How does a small protein hold on to a surface where oily side chains lie among charges and exposed backbone? The binder has to cover the nonpolar parts without leaving polar groups stranded. Here the target is a bacteriophage protein from Serratia, possibly a single domain of it, and the binder is a nanobody. Every structure and outcome reflects how a prediction model sees the interface, and none comes from the lab.

Target sequence: MIISEIPLTPNNQRFRISLGGKVVNMCIQWRGVAGWTLDLTDEAGGAMAYGLPLVPGRDLLGQFRHLGINGMLVVASDVTAEEYPTKDNLGIGSHLYFVEV

Starting nanobody: EVQLVESGGGLVQPGGSLRLSCAASGYTVSTFIIGWYRQAPGKGREFVAAIFRSGLTLYADSVKGRFTISRDNSKNTVYLQMNSLRAEDTAVYYCAAQERGRSNKEYWGQGTQVTVSS

Modelled complex:
């Protein structure tokens, strides 16, 4: 699978996932006016990236190539290229994708 | 049945340009994530660019600023405009269509050769 959707719901959530062969813990939280955010920690709970806003149209890992994750995390809406995920549409009309490189 | 046909490959000098086309039949291109991928001899297939249903575009770092993906829904076709071509862009280029990221089903074209050589 070259482009994979990471299945989300419009709820705060935490889960373990393999991204490009690296196992991480992913935490997704609604922060009100700041919108949805993403935290990544390693299997032992060590910090990798915190507070990444789910900004559509960019590789969320662009400044984190040193983390050993061989791919991109990208947010895209079903409707418009610039739409941020809303509180209620995460995983429904807005999606998080992992793109293997 | 979904079919994808690539065209527009060929031999070009460094610094030159080519436009690849991915014509779809059996499906509407605007309902898929359409991506361009390439495979050079002795290497694995690598991501080049994608266009999402919303029209959002995404590029590999190695081609950003030089390549542009676009979609023409009236012709049911996705394009890859390749400018400032380099020898390292030499590869077989494939388009692929995928229903929003969860499907086990991917549709691939047969590929078109791009050769950048003086």
């Amino acid at each position: 699978m070259i482009i994979s959707e990471i299945p989300l719901t419009p709820n705060n959530q935490r889960f373990r996932i393999s991204l490009g062969g690296k196992v991480v813990n992913m935490c997704i939280q609604w922060r009100g006016v700041a919108g949805w955010t993403l935290d990544l920690t390693d299997e032992a709970g060590g910090a990798m990236a915190y507070g990444l806003p789910l900004v559509p149209g960019r590789d969320l890992l662009g400044q984190f190539r040193h983390l050993g994750i061989n791919g991109m995390l990208v947010v895209a809406s079903d409707v418009t290229a610039e739409e941020y995920p809303t509180k209620d549409n995460l995983g429904i009309g807005s999606h998080l994708y992992f793109v293997e490189v | 049945e979904v079919q994808l046909v690539e065209s527009g490959g060929g031999l070009v000098q460094p610094g030159g340009s080519l436009r690849l086309s991915c014509a779809a039949s059996g499906y509407t291109v605007s309902t898929f994530i359409i991506g361009w991928y390439r495979q050079a001899p002795g290497k694995g297939r690598e991501f080049v660019a994608a266009i999402f249903r919303s029209g959002l575009t995404l590029y590999a770092d190695s081609v950003k600023g030089r390549f542009t993906i676009s979609r023409d829904n009236s012709k049911n076709t996705v394009y890859l405009q390749m400018n400032s071509l380099r020898a390292e862009d030499t590869a077989v280029y494939y388009c692929a269509a995928q229903e929003r990221g969860r499907s086990n089903k991917e549709y691939w074209g047969q590929g078109t050769q791009v050769t950048v050589s003086s």

Numbering runs sequentially along each chain, without an antibody scheme. All mutations are in the binder, and each round is compared with the incumbent, the best design so far.

## Round 1

What happens with F52L and G55S in CDR2, plus E106D in CDR3? The design ranks far worse. Phe52 rests against target Ala76 and Tyr97, whereas leucine keeps only Tyr97. Ser55 finds no partner, and the shorter Asp106 gives up target Met1 and a hydrogen bond to the Ile2 backbone. Any of these could contribute.

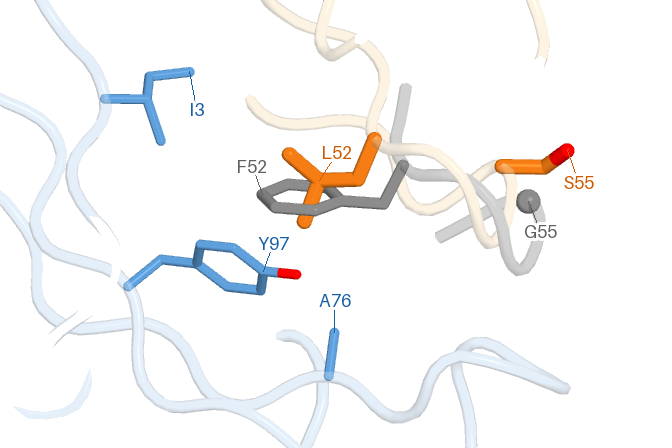
F52L and G55S near target Ile3, Ala76 and Tyr97, with old side chains gray, new ones orange and target residues blue. Each close-up shows one of several predicted models, with close polar atoms joined by dashes; the discussion ignores those that don't recur across predictions.

## Round 2

What does removing a CDR2 side chain through S54G do? Predicted binding is improved, and this becomes the incumbent. Serine hydrogen-bonds to the backbone of target Ser77 and touches Val79 and Thr80. Glycine instead forms a backbone-to-backbone hydrogen bond with target Ala81, perhaps because its flexibility lets the loops fit together. The gain comes despite binder Arg102 losing its salt bridge to target Glu5.

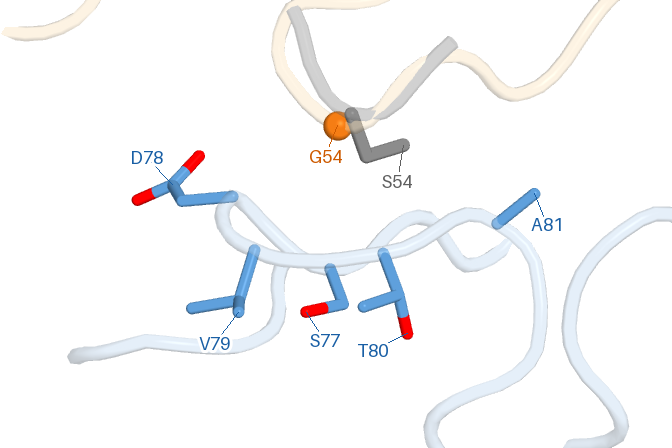
S54G beside target Ser77 through Ala81.

## Round 3

How does I33M in CDR1 fare with Q98K and R100Y in CDR3? This combination ranks worse. Met33 preserves contact with target Ile3 and Tyr97, while Lys98 bonds to the Ile3 backbone but no longer nestles against that residue. Tyr100 only grazes target Tyr97, forfeiting arginine's salt bridge to Glu5 and hydrogen bond to His95. The effects cannot be separated.

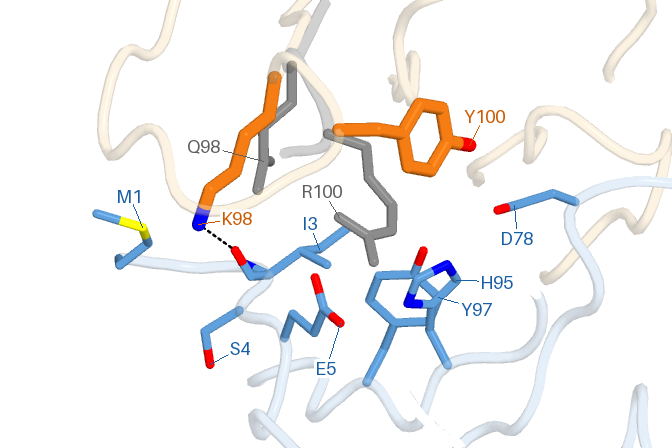
R100Y and Q98K with target Ile3, Glu5, His95 and Tyr97.

## Round 4

Does moving a side-chain branch with L58I in CDR2 matter? Predicted binding is essentially unchanged, so the incumbent stays. Isoleucine retains target Val74 and Val99 but drops Met72. This nonpolar patch seems to accept either shape.

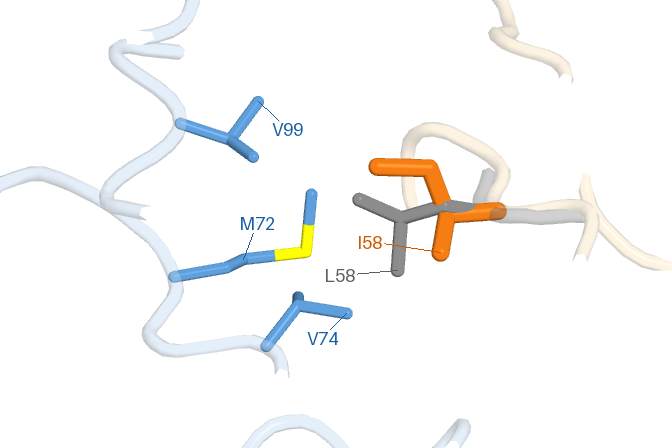
L58I against target Met72, Val74 and Val99.

## Round 5

What comes of combining G54S, T57I and R100K? Predicted binding is reduced. Ser54 trades the backbone bond with target Ala81 for contact with Thr80, and position 57 stays clear of the target. Lys100 keeps the positive charge but merely brushes target Glu5, His95 and Tyr97. Reversing round 2 plausibly accounts for some of the loss.

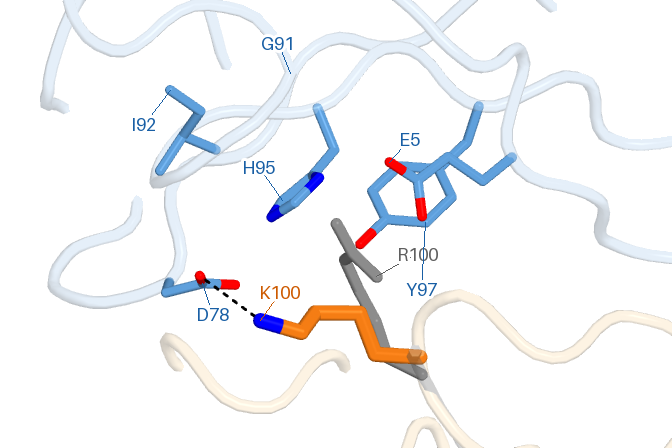
R100K near target Glu5, His95 and Tyr97.

## Round 6

And if I33L, G54N and N104T arrive together? The result ranks worse. Leu33 loses target Tyr97, and Thr104 in CDR3 loses Met1. Asn54 bonds to the backbone of target Ser77 and lies along Val79, Thr80 and Ala81, but lacks glycine's backbone bond. Its wider contact evidently does not offset the combined losses.

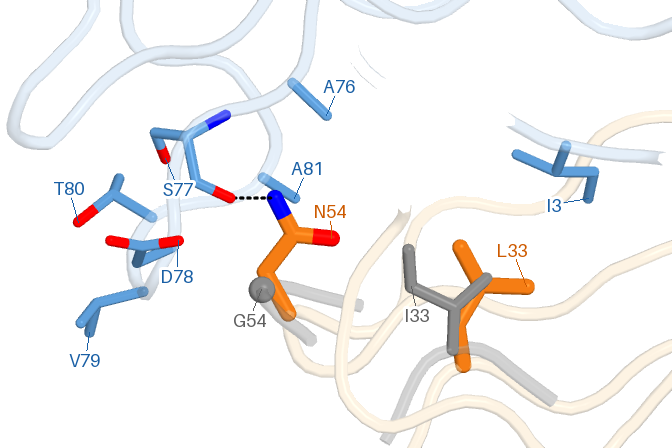
G54N and I33L with target Ile3 and Ala76 through Ala81.

## Round 7

What is the effect of exchanging charge for a ring with R53Y in CDR2? The ranking hardly moves, and the mutation is not kept. Arg53 begins with a salt bridge to target Asp78 but only skims it in the incumbent. Tyrosine leans on Asp78 instead, suggesting that the charge contributes little here.

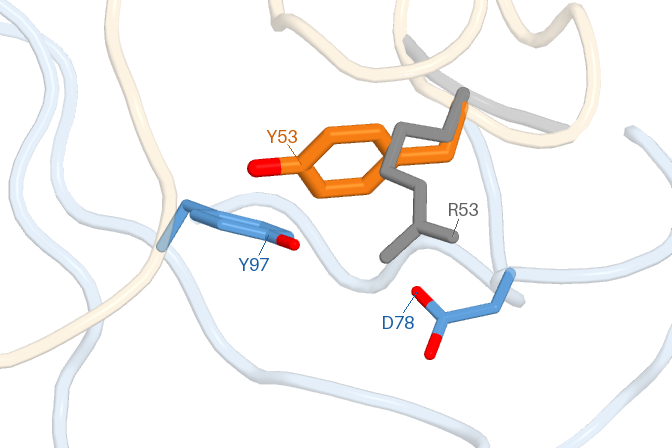
R53Y near target Asp78 and Tyr97.

## Round 8

How does the interface respond to I33A, G54F and R100P? It ranks far worse, and the binder shifts on the target. Ala33 scarcely reaches target Ile3 and loses Tyr97, while Pro100 has no partner. Phe54 spreads over target Ala76, Ser77, Asp78 and Thr80 in place of the Ala81 bond. Binder Phe47 leaves target Met72 and Val99, so the disturbance reaches the framework.

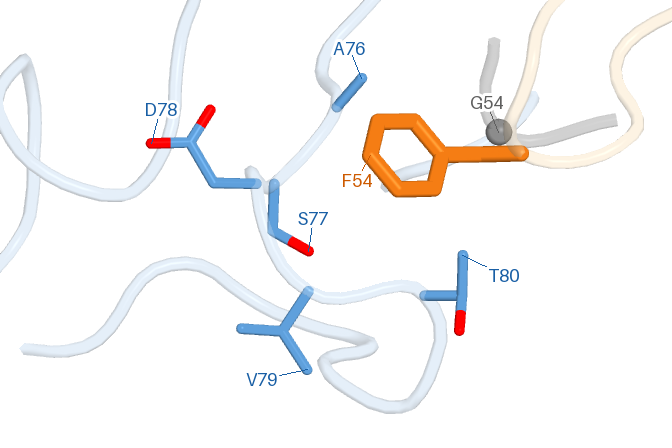
G54F near target Ala76 through Thr80, with the old binder laid onto the new pose.

## Round 9

What does F52V do on its own? Predicted binding is sharply reduced. The incumbent's phenylalanine spans target Ile3, Ala76 and Tyr97, but valine reaches only Tyr97. Binder Leu58 also loses target Met72 and Val99, which suggests that the ring helps seat the rest of CDR2.

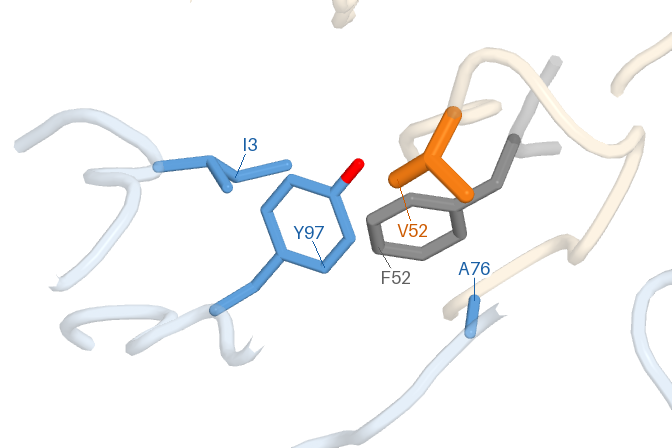
F52V with target Ile3, Ala76 and Tyr97.

## Round 10

Where do G54W, Y59V and R100H take the design? It ranks far worse. Trp54 swaps the bond with target Ala81 for one to the Asp78 backbone, and Val59 loses tyrosine's faint contact with Met72. His100 hydrogen-bonds to target Asp78 and Tyr97 instead of pairing with Glu5. Binder Phe52 loses target Ala76, as in round 8, so bulk at 54 may be displacing the loop.

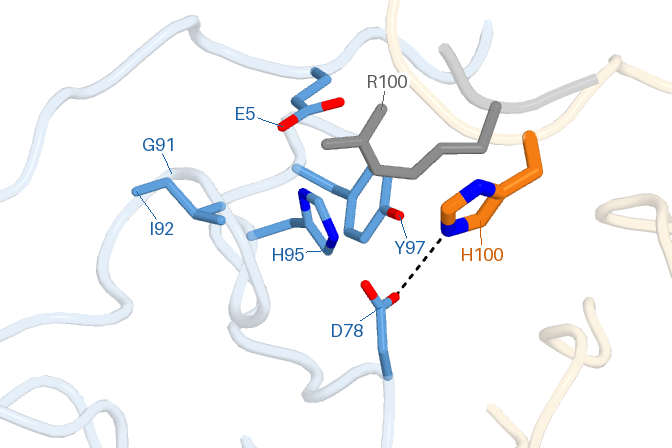
R100H among target Glu5, Asp78, His95 and Tyr97.

## Round 11

How does F52I, with one more carbon than valine, compare with the incumbent? It also ranks far worse. Isoleucine holds only target Tyr97, and binder Leu58 again slips off target Met72 and Val99. Being hydrophobic appears insufficient: this spot probably needs the reach of a flat ring.

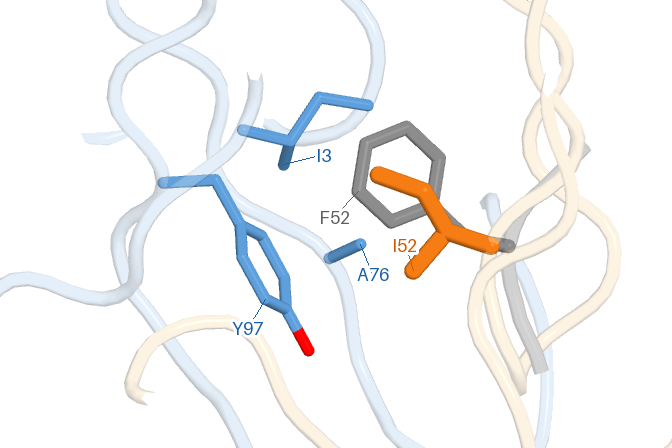
F52I beside target Ile3, Ala76 and Tyr97.

## Round 12

What follows from shortening a CDR2 side chain with L56V? The design ranks better and takes over as incumbent. Valine meets the same target residues as leucine: Gly57, Ala76 and Ala81. Binder Phe52 now also reaches target Val74, so the smaller neighbor may let the ring settle more closely.

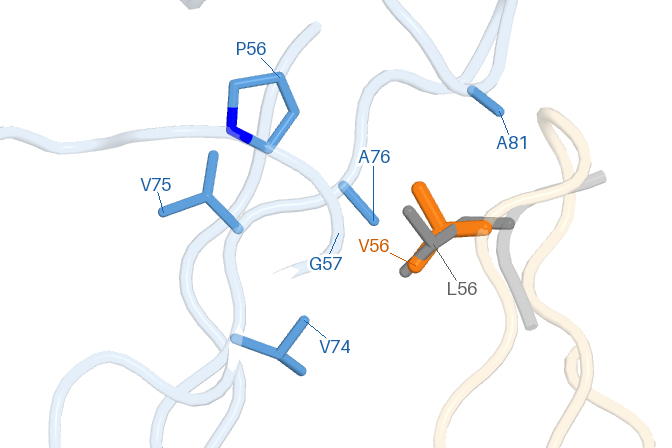
L56V against target Gly57, Ala76 and Ala81.

## Round 13

What do I33S, Y59D and R102A produce together? Predicted binding is greatly reduced. Small, polar Ser33 loses target Tyr97 and hardly meets Ile3. Asp59 stays marginally near target Met72, now bringing a charge. Ala102 gives up Pro7 and the salt bridge to Glu5 that arginine makes in this incumbent. Lost nonpolar cover and lost charge pairing could both matter.

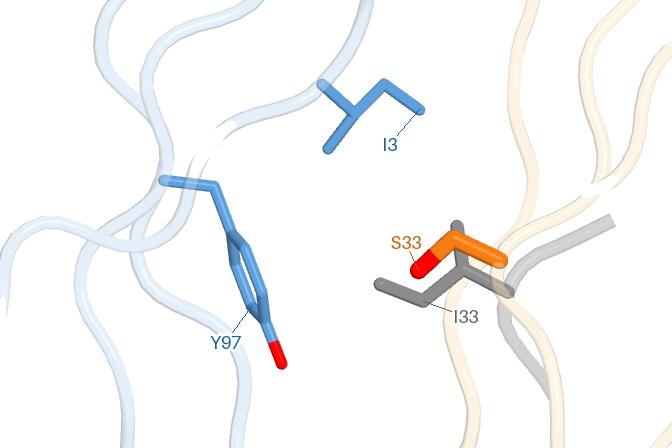
I33S near target Ile3 and Tyr97.

## Round 14

What about R100P by itself? The ranking is about level, and the incumbent remains. Proline abandons the salt bridge to target Glu5 and the hydrogen bond to His95 without replacing them. Those bonds may only just repay the cost of displacing water. Earlier losses involving position 100 may therefore owe more to the accompanying mutations.

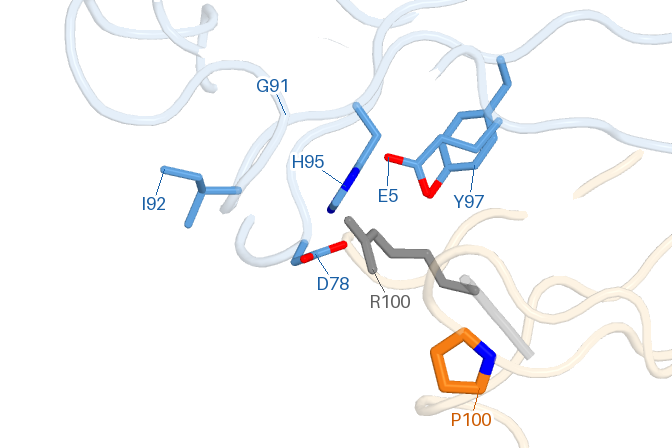
R100P near target Glu5, His95 and Tyr97.

## Round 15

Does trimming the side chain with E106A make a difference? Predicted binding stays much the same, and the mutation is set aside. Glu106 touches target Met1 and alanine does not, so this contact with the chain's tip seems to be worth little.

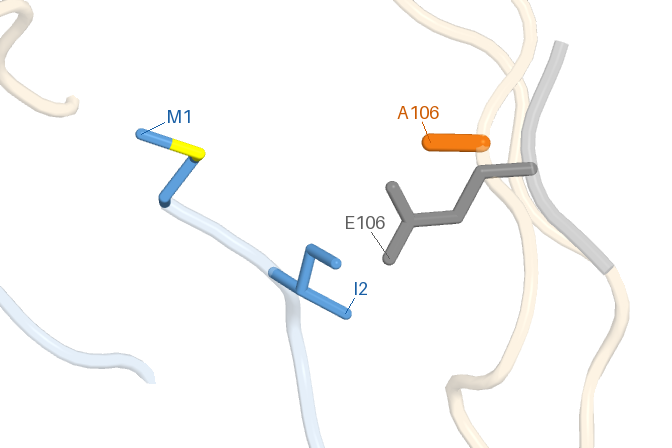
E106A beside target Met1 and Ile2.

## Round 16

How is an aromatic ring received with V56Y? It ranks worse. Tyrosine keeps valine's partners, adds target Val74 and hydrogen-bonds to the backbone of target Arg58. The contacts alone do not explain the decline, though valine's advantage over both leucine and tyrosine suggests limited room.

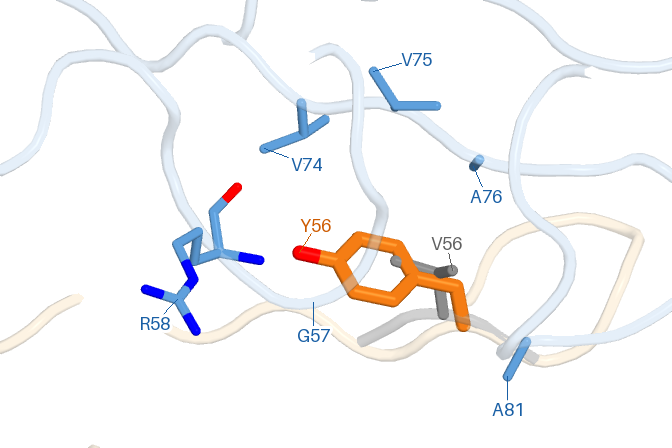
V56Y among target Gly57, Arg58, Val74, Ala76 and Ala81.

## Round 17

What happens when L58I returns with R100N and N104S? Predicted binding is improved, and all three enter the incumbent. Binder Ile58 keeps target Met72 and Val74, exchanging Val99 for target Arg58 and Asp59. Asn100 drops arginine's bonds, and position 104 makes no lasting contact before or after. Since L58I alone was neutral in an earlier design, no single mutation can take the credit.

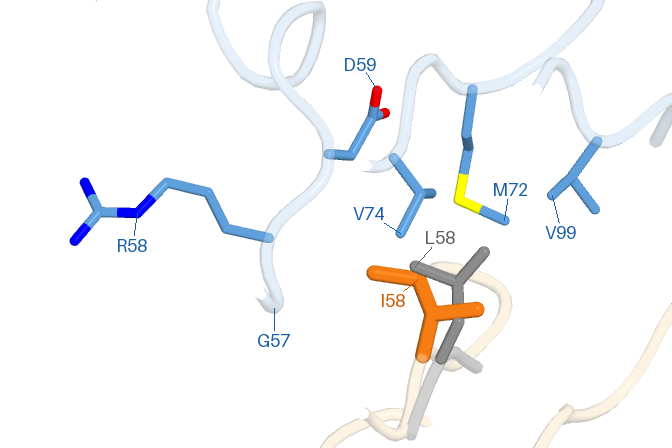
L58I with target Arg58, Asp59, Met72, Val74 and Val99.

## Round 18

What does G54S do alone in this setting? The design ranks worse. Serine keeps the backbone bond to target Ala81, adds a hydrogen bond to the Ser77 backbone and touches Thr80. The Ala81 bond thus cannot fully explain glycine's advantage, which may lie in backbone angles that other residues adopt only with strain.

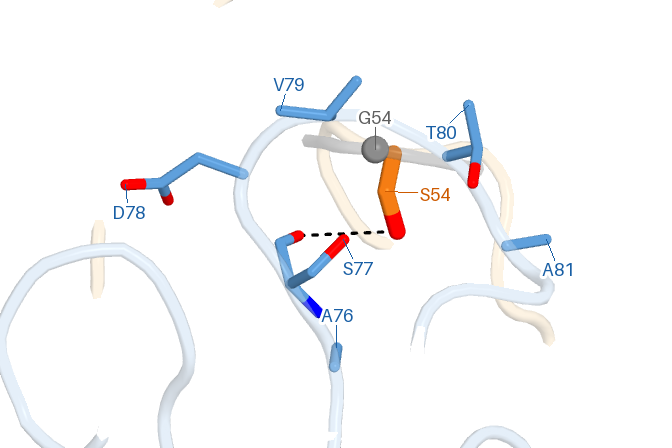
G54S alongside target Ser77, Thr80 and Ala81.

## What the target asks of a binder

The overall best design comes from round 17 and carries S54G, L56V, L58I, R100N and N104S. It ranks far better than the start, and its interface is predicted with confidence.

Final nanobody: EVQLVESGGGLVQPGGSLRLSCAASGYTVSTFIIGWYRQAPGKGREFVAAIFRGGVTIYADSVKGRFTISRDNSKNTVYLQMNSLRAEDTAVYYCAAQENGRSSKEYWGQGTQVTVSS

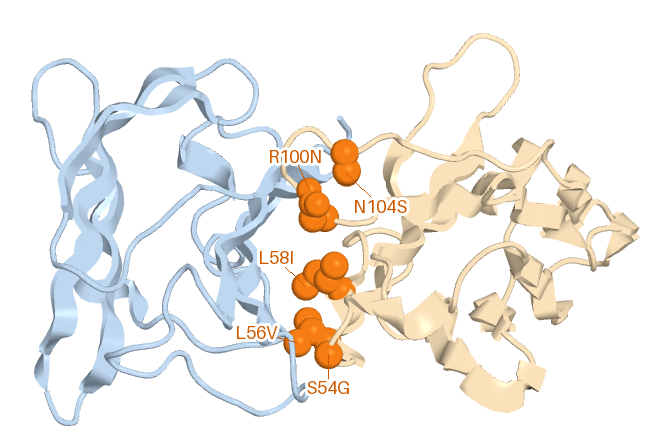
The final complex, with the target pale blue, the binder pale orange and side chains that differ from the start as orange spheres.

The predictions favor a close-fitting CDR2 over the target's nonpolar strands. Binder Phe52 supplies a broad ring across target Ile3, Val74, Ala76 and Tyr97. Beside it, they favor glycine at 54, compact valine at 56, and leucine or isoleucine at 58. Ile33 against target Tyr97 looks worth keeping, although it is only ever changed alongside other positions.

Other contacts persist without being tested individually. Binder Phe47 covers target Met72, Val99 and Val101, while binder Tyr37 and Trp108 meet target Ile2. Binder Gln98 and Gly101 hydrogen-bond to the target backbone at Ile3 and Glu5, and binder Asp61 and Arg102 pair with target Arg65 and Glu5, respectively. The charges at binder positions 53, 100 and 106 each appear dispensable.

The predictions argue against smaller aliphatic residues at 52, adding a side chain at 54, and bulk at 56. On this surface they favor a good fit over extra contacts.